# Editing a minibinder against a lysozyme inhibitor

The target is a lysozyme inhibitor from Pseudomonadota.

Target sequence: MRKTLIRAAAIGASALIAVSFAHAEKKPSKKKAAAAAAAPAPASPEQLEAAERVHIGESQCEYKQSVDLAHNATYPGYVDLTYGKRKYLMKPVLSGTGAMRLEDVRGETLYLQIANKSMLMNVKSGQRMVDDCVHAKQREVADALKAAATNN

Starting minibinder: GPSVDEVFDAIIHLMASPGISDRVMRKLWRLLQWLERNGIDDIEDPADFEMLLDTVREAAREAEEEAASQ

Modelled complex:
């Protein structure tokens, strides 16, 4: 068995380099996919509890507009907000004072739900997108609280 | 004086006031974000709390003036 000997392919590693810019066509980047939603962070126990307290369903707003809230079927603890043709994935956050905020995971909107009404905000401008939204639960709660306070 | 929780609630209710300008709304939004970052229960420095109260009082006055001008 004769050594097959490979006489030292001495040429170290130099030779190759045809690399760098061979047609590595720098495709123009596909920036259009910006806004594609990544999966949101898994909901914490606090977020899950907050989500259970969101007033789900339709709220009637000023100027005959409406906002609809539904639990997200894919991401527990998240809420879908529909306003006209716009849809947002919202993270509910319950304050220590009982006010409910729904924060858009993309940071574009905030839906603030307090005892007697809600409003939808543009986060960057601080402008209201729609105001005076009332869910049936908000109407019931406000009436019940007023009745209890008055009868004492 | 009011508790930090009461201040947080007051800010949220001011944001719901009719007729508030975008400028006042952004001021209230910044206050709410500051409270969230610092934790409502964690405001121990009296100077920070007093600055918060002054800013909320100013925003409330501005909101009331804007509502009255409708």
């Amino acid at each position: 068995m004769r050594k097959t000997l490979i006489r030292a392919a001495a040429i170290g590693a130099s030779a190759l380099i045809a690399v760098s810019f061979a047609h590595a066509e720098k495709k123009p980047s596909k920036k259009k996919a910006a806004a594609a939603a990544a999966a949101p962070a898994p909901a914490s126990p606090e977020q899950l509890e907050a989500a259970e307290r969101v007033h789900i369903g339709e709220s009637q707003c000023e100027y005959k507009q409406s906002v609809d809230l539904a639990h997200n079927a894919t991401y527990p603890g998240y809420v879908d907000l529909t306003y006209g043709k716009r849809k947002y994935l919202m993270k509910p956050v319950l304050s220590g004072t009982g006010a409910m905020r729904l924060e858009d995971v993309r940071g574009e909107t905030l839906y603030l739900q307090i005892a007697n009404k809600s409003m939808l905000m543009n986060v960057k401008s601080g402008q209201r997108m729609v105001d005076d939204c009332v869910h049936a639960k908000q109407r019931e709660v406000a009436d019940a609280l007023k009745a209890a306070a008055t009868n004492n | 004086g009011p508790s930090v929780d009461e201040v947080f609630d007051a800010i949220i209710h001011l944001m719901a006031s009719p007729g508030i300008s975008d400028r006042v709304m952004r001021k209230l939004w910044r206050l709410l974000q500051w409270l969230e970052r610092n934790g409502i229960d964690d405001i121990e420095d009296p100077a920070d709390f007093e600055m918060l109260l002054d800013t909320v009082r100013e925003a409330a006055r501005e909101a009331e003036e804007e509502a009255a001008s409708q």

All structures and binding outcomes here are computed predictions, not measurements.

## Variant 1

The edit is M to D at position 25, in the binder's second helix. The starting design has no reliable placement on the target, so M25 has no contacts to assign. With this edit, the predicted complex seems more loosely bound. D25 also leaves the placement uncertain, so contacts cannot explain the decline. The starting sequence remains the working design.

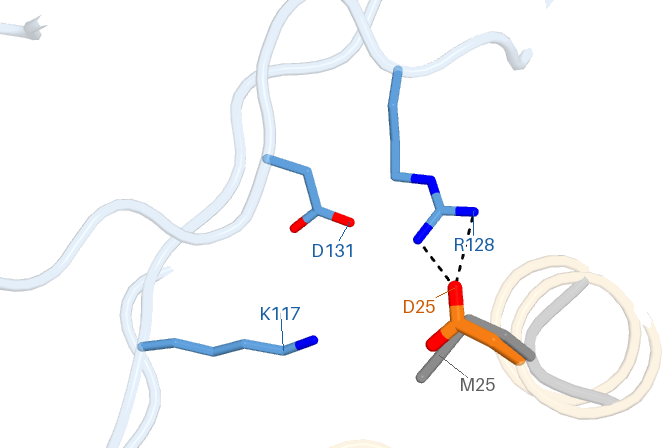
M to D at position 25 near target K117, R128 and D131, with the old side chain gray, the new one orange and target residues blue. Only one of the repeated predictions is pictured each time, with dashes for its possible hydrogen bonds; the discussion ignores those that don't recur across predictions.

## Variant 2

I to M at position 12 changes a first-helix residue whose contacts are likewise unresolved. The resulting binder is predicted to hold the target about as tightly as the working design. Exchanging these hydrophobic side chains does not settle the pose, and I12 stays.

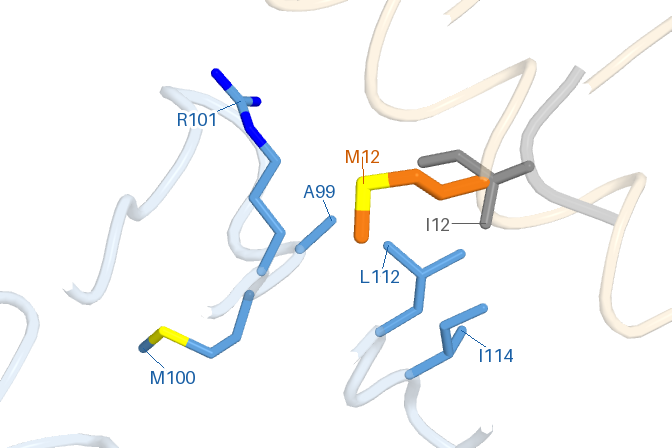
I to M at position 12, with target A99, M100, R101, L112 and I114.

## Variant 3

R to A at position 26 removes a long, positive side chain from the second helix, where it has no assignable partner. This leaves predicted affinity about unchanged. A26 only grazes target G126, apparently too little to matter, and R26 stays.

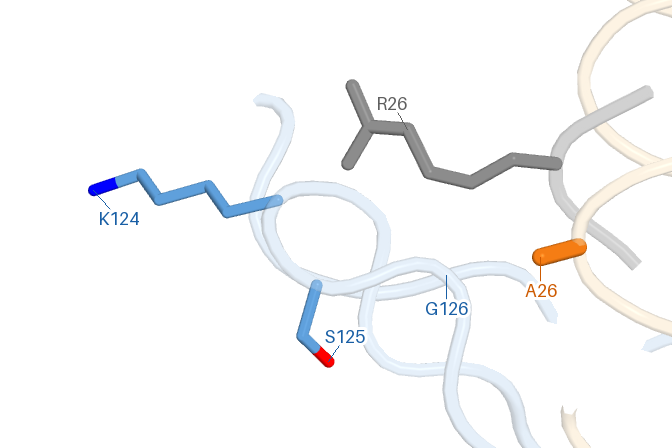
R to A at position 26, with target K124, S125 and G126.

## Variant 4

A change is made in the still unplaced second helix: W to F at position 29. The predicted outcome for binding is an improvement. The binder now has a defined pose, with F29 against target L110, M121, V123 and G126. The smaller, wholly nonpolar ring probably fits this hydrophobic patch where the bulkier indole does not. This becomes the working design.

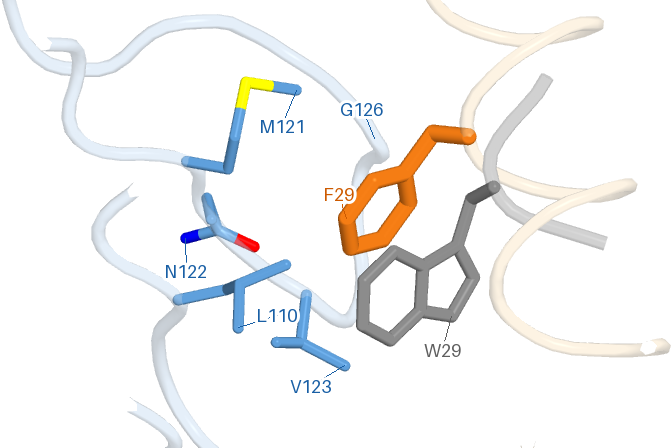
W to F at position 29, with target L110, M121, N122, V123 and G126.

## Variant 5

In the working design, binder M25 rests against target M119, M121 and R128. M to Q at position 25 produces far looser predicted binding, and the pose becomes uncertain again. Glutamine is similar in length to methionine, so the likely problem is its polar amide, which would give up water without finding good partners beside the target's methionines. The edit is dropped.

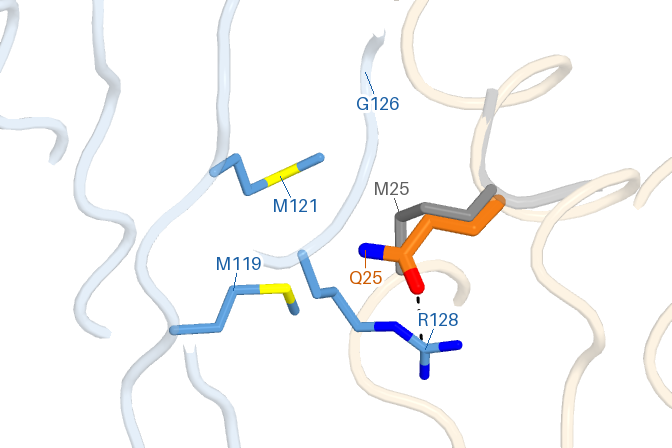
M to Q at position 25, with target M119, M121, G126 and R128.

## Variant 6

The edits are M to V at position 15, S to W at position 21 and D to S at position 22. Binder M15, in the first helix, lies against target L112 and M121. Loop residue S21 brushes target R128, and D22, in the second helix, forms a salt bridge with that arginine.

With these edits, the modelled complex seems much more loosely bound. No dependable pose remains. Shorter reach at 15, added bulk at 21 and lost charge at 22 could each contribute, and none is kept.

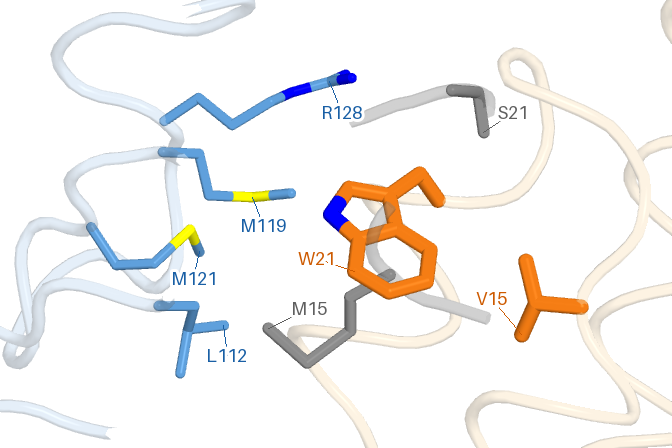
M to V at position 15 and S to W at position 21, laid onto the earlier pose with target L112, M119, M121 and R128.

## Variant 7

Under evaluation is M to V at position 25, replacing the side chain that touches target M119, M121 and R128. The result is predicted to be a tighter binder than the working design.

V25 keeps M121 and R128 but gives up M119. The pose shifts, bringing binder D5, D9 and I12 against target S95, A99 and R101, respectively. A compact hydrophobic side chain may let the binder settle so that its first helix engages more fully. V25 is carried forward.

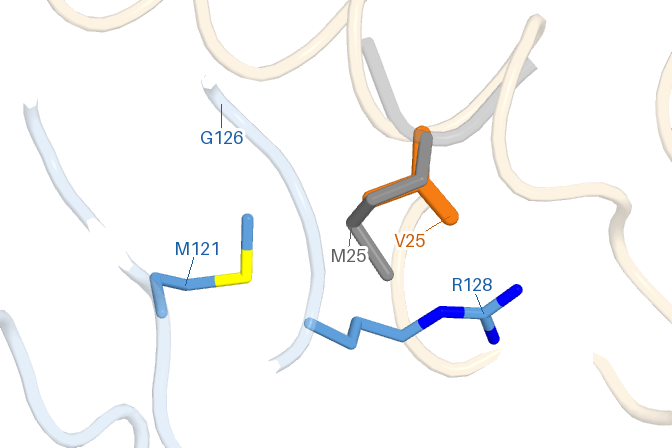
M to V at position 25, with the old binder laid onto the new pose beside target M121, G126 and R128.

## Variant 8

V to A at position 25 trims the side chain that meets target M121 and R128. This lowers predicted affinity. A25 reaches only R128, and although the pose shifts and binder E36 gains a salt bridge with target R101, that does not compensate. Alanine is probably too small to cover M121, so V25 stays.

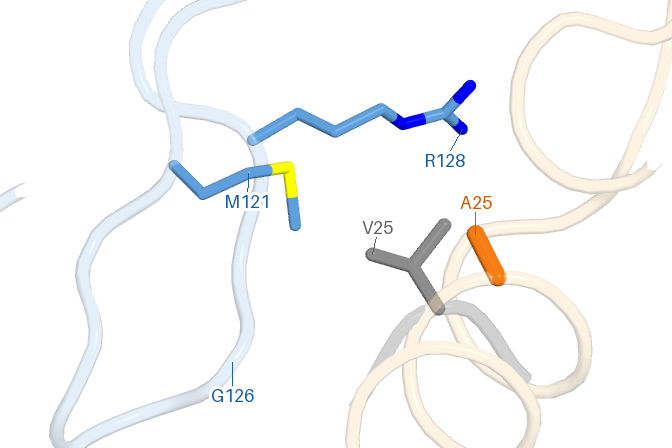
V to A at position 25, with target M121, G126 and R128.

## Variant 9

The binder receives G to Q at position 1, L to F at position 32 and I to E at position 40. G1 and I40 lie in loops with no persistent target contact, while L32, in the second helix, just reaches target L110. The predicted outcome for binding is an improvement.

F32 lies against both L110 and target R101, while Q1 and E40 make no lasting contact. Packing is lost between binder D9 and target A99, and between binder R26 and target G126. The larger ring plausibly fills space between the leucine and arginine, though its share of the gain is not isolated. All these edits enter the working design.

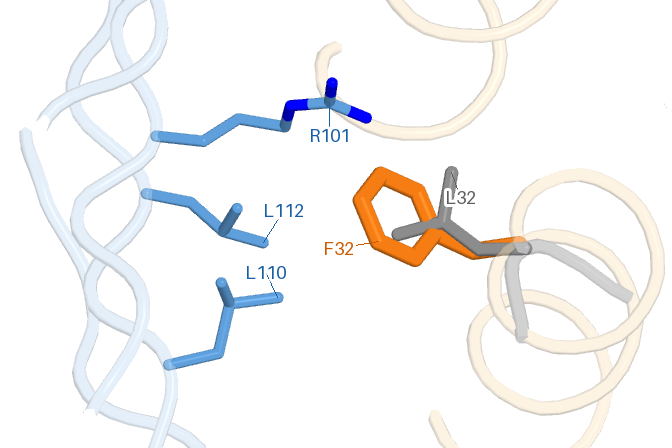
L to F at position 32, with target R101, L110 and L112.

## Variant 10

Binder F32 sits against target R101 and L110. F to E at position 32 produces far looser predicted binding. E32 forms a salt bridge with R101 but leaves L110, and binder Q33 loses its hydrogen bond to the backbone of target V123. The charge pair apparently cannot replace the ring's nonpolar packing. F32 stays.

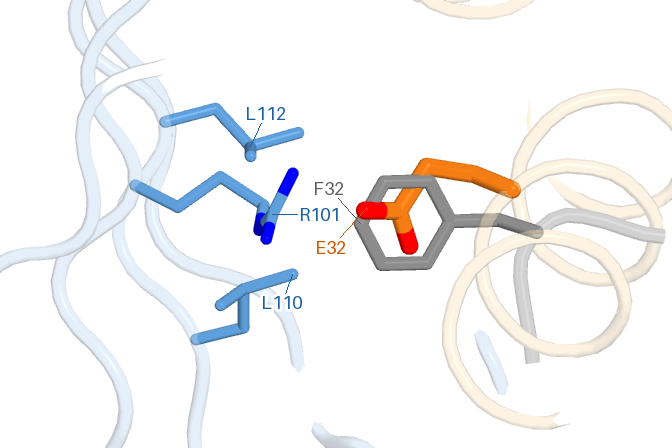
F to E at position 32, with target R101, L110 and L112.

## Variant 11

The edit is M to P at position 15, where the methionine now contacts target L112, M119 and M121. With it, the predicted complex seems much more loosely bound, and the binder has no reliable placement. Proline lacks both methionine's reach and the backbone NH that a helix needs, so it probably disturbs the packing and the first helix together. M15 stays.

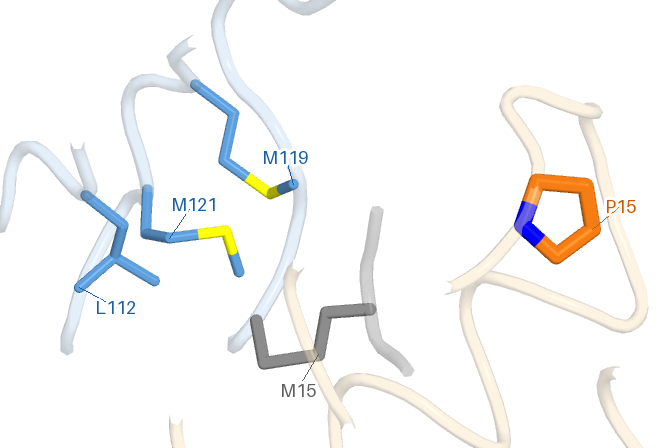
M to P at position 15, laid onto the earlier pose with target L112, M119 and M121.

## Variant 12

This variant combines F to S at position 8, L to F at position 52 and E to R at position 65. Binder F8, in the first helix, skims target R101, while L52 and E65, in the third, have no steady partners on the target. The resulting binder is predicted to be tighter than the working design.

The new residues add no direct contacts. However, binder D9 regains its packing on target A99 and hydrogen-bonds to its backbone, and binder R26 returns to target G126. Removing the ring at 8 may let neighbouring D9 settle, but the edits' effects cannot be separated. All are carried forward.

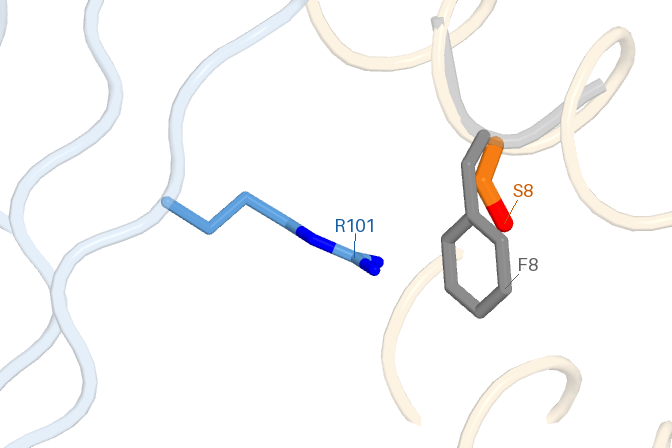
F to S at position 8, with target R101.

## Variant 13

The edits are I to V at position 20, T to R at position 55 and A to L at position 59. Binder loop residue I20 hydrogen-bonds through its backbone to target R128, while T55 and A59, in the third helix, make no sustained contact. Together the edits leave predicted affinity about unchanged.

V20 preserves the bond, which needs no particular side chain, and R55 and L59 remain unengaged. Binder I12, M15 and Q33 lose contacts with target R101, L112 and V123, respectively, so the contacts do not fully explain the tie. The working design stands.

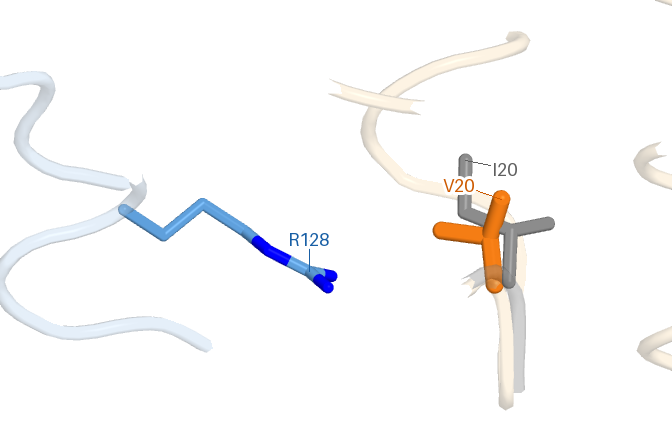
I to V at position 20, with target R128.

## Variant 14

A change is made at a second-helix site with no regular target contact: V to T at position 24. The predicted outcome for binding is essentially no change. T24 also stays off the target, which probably explains the tolerance, although binder R26 loses its hydrogen bond to the backbone of target S125. V24 is retained.

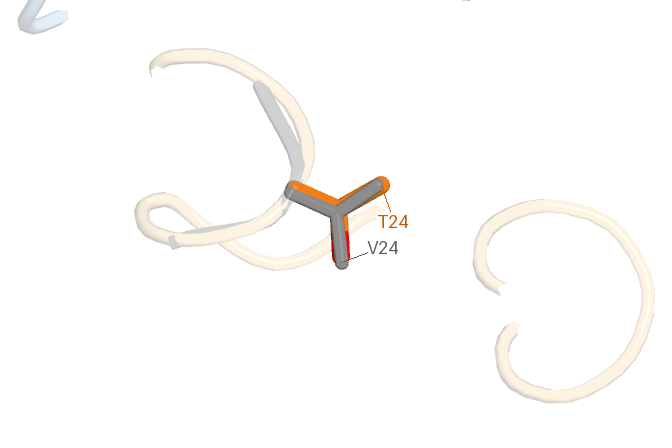
V to T at position 24, with no target residue close enough to draw.

## Variant 15

The edits are M to L at position 15, A to W at position 16 and R to Y at position 30. Binder M15 touches target L112, M119 and M121, and the backbone of neighbouring A16 hydrogen-bonds to target K117. Binder R30, in the second helix, bonds to the backbone of target V123, K124 and S125. The combination produces far looser predicted binding.

W16 spreads across target L112, I114, K117, S118 and M119 and hydrogen-bonds to D131, but L15 keeps only M119 and Y30 only K124. The pose shifts. Binder R26 gains packing on target S125, while binder D9 and I20 lose hydrogen bonds and V25 leaves target M121. The tryptophan may pry the binder from its seat, though the other edits could be as costly. None is kept.

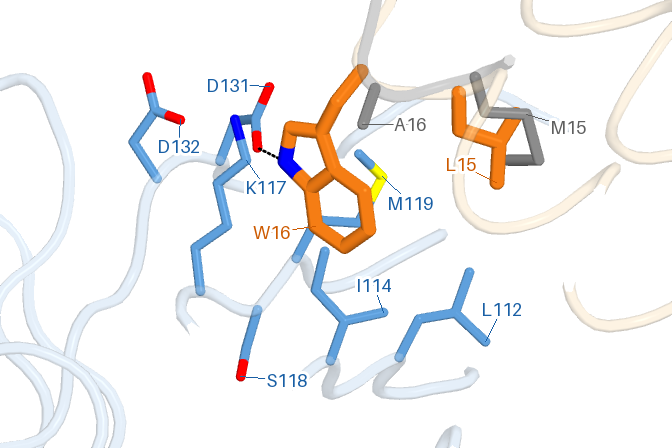
A to W at position 16 and M to L at position 15, with the old binder laid onto the new pose beside target L112, I114, K117, S118, M119, D131 and D132.

## Variant 16

The edits are S to N at position 8, I to V at position 20 and F to L at position 29. Binder S8 grazes target R101, the I20 backbone bonds to target R128, and F29 covers target L110, M121, V123 and G126. With these edits, the modelled complex seems much more loosely bound.

N8 and V20 keep their predecessors' contacts, but L29 holds only M121 and V123. Binder D9 and I12 lose target A99 and R101, respectively, while binder D5 and R26 gain target G96 and S125. Losing the ring at 29 is a plausible cause, though it is not tested alone. The edits are dropped.

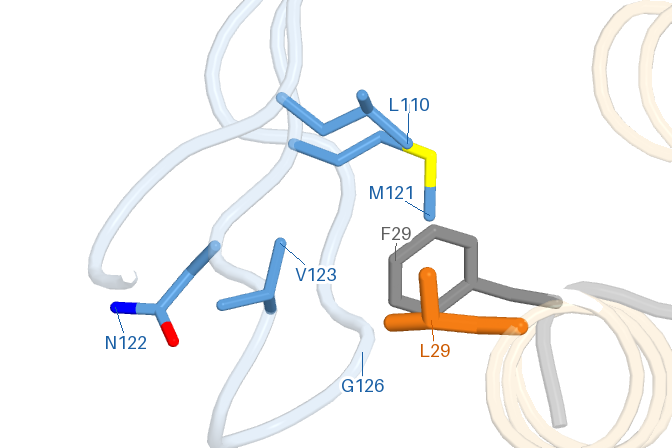
F to L at position 29, with target L110, M121, N122, V123 and G126.

## The overall best design

Variant 12 ranks best, carrying Q1, S8, V25, F29, F32, E40, F52 and R65. It has a confidently modelled interface and is predicted to bind far better than the start.

Final sequence: QPSVDEVSDAIIHLMASPGISDRVVRKLFRLFQWLERNGEDDIEDPADFEMFLDTVREAAREAEREAASQ

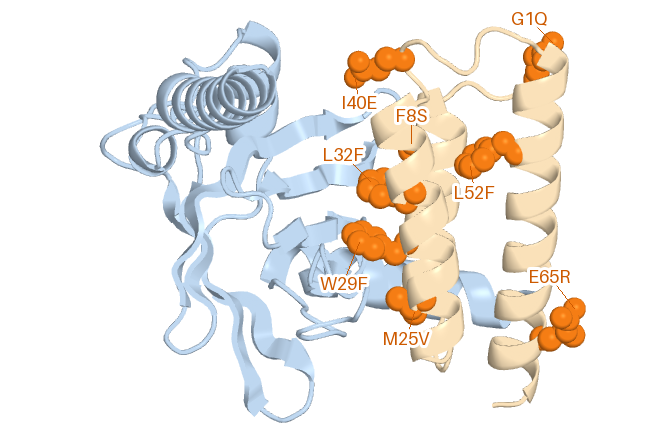
The final complex, with the target pale blue, the binder pale orange and side chains that differ from the start as orange spheres.

## What this target wants

The predictions favor nonpolar side chains from the binder's first two helices over the target's strand residues L110, L112, M119 and M121. Binder position 29 does best with phenylalanine, position 25 with a compact hydrophobe such as valine, and position 32 with an aromatic ring against target R101 and L110. Flexible M15 and neighbouring I12 extend this cover.

Polar contacts surround that patch in the model, though most are not tested individually. Binder D5 and D9 hydrogen-bond to the target's S95 to A99 stretch, and R26, R30 and Q33 to the backbone of its V123 to S125 loop. Acidic binder residues D22 and E36 pair with target R128 and R101, respectively, although E36 also sits near the like-charged target E103. The binder backbone at 16 and 20 bonds to target K117 and R128.

The predictions disfavor tryptophan at 29, polar residues or alanine at 25, proline at 15 and glutamate at 32. Leucine at 29 and tryptophan at 16 are suspect, but appear only alongside other edits. Overall, they favor well-fitted hydrophobic packing, with salt bridges around it rather than in its place.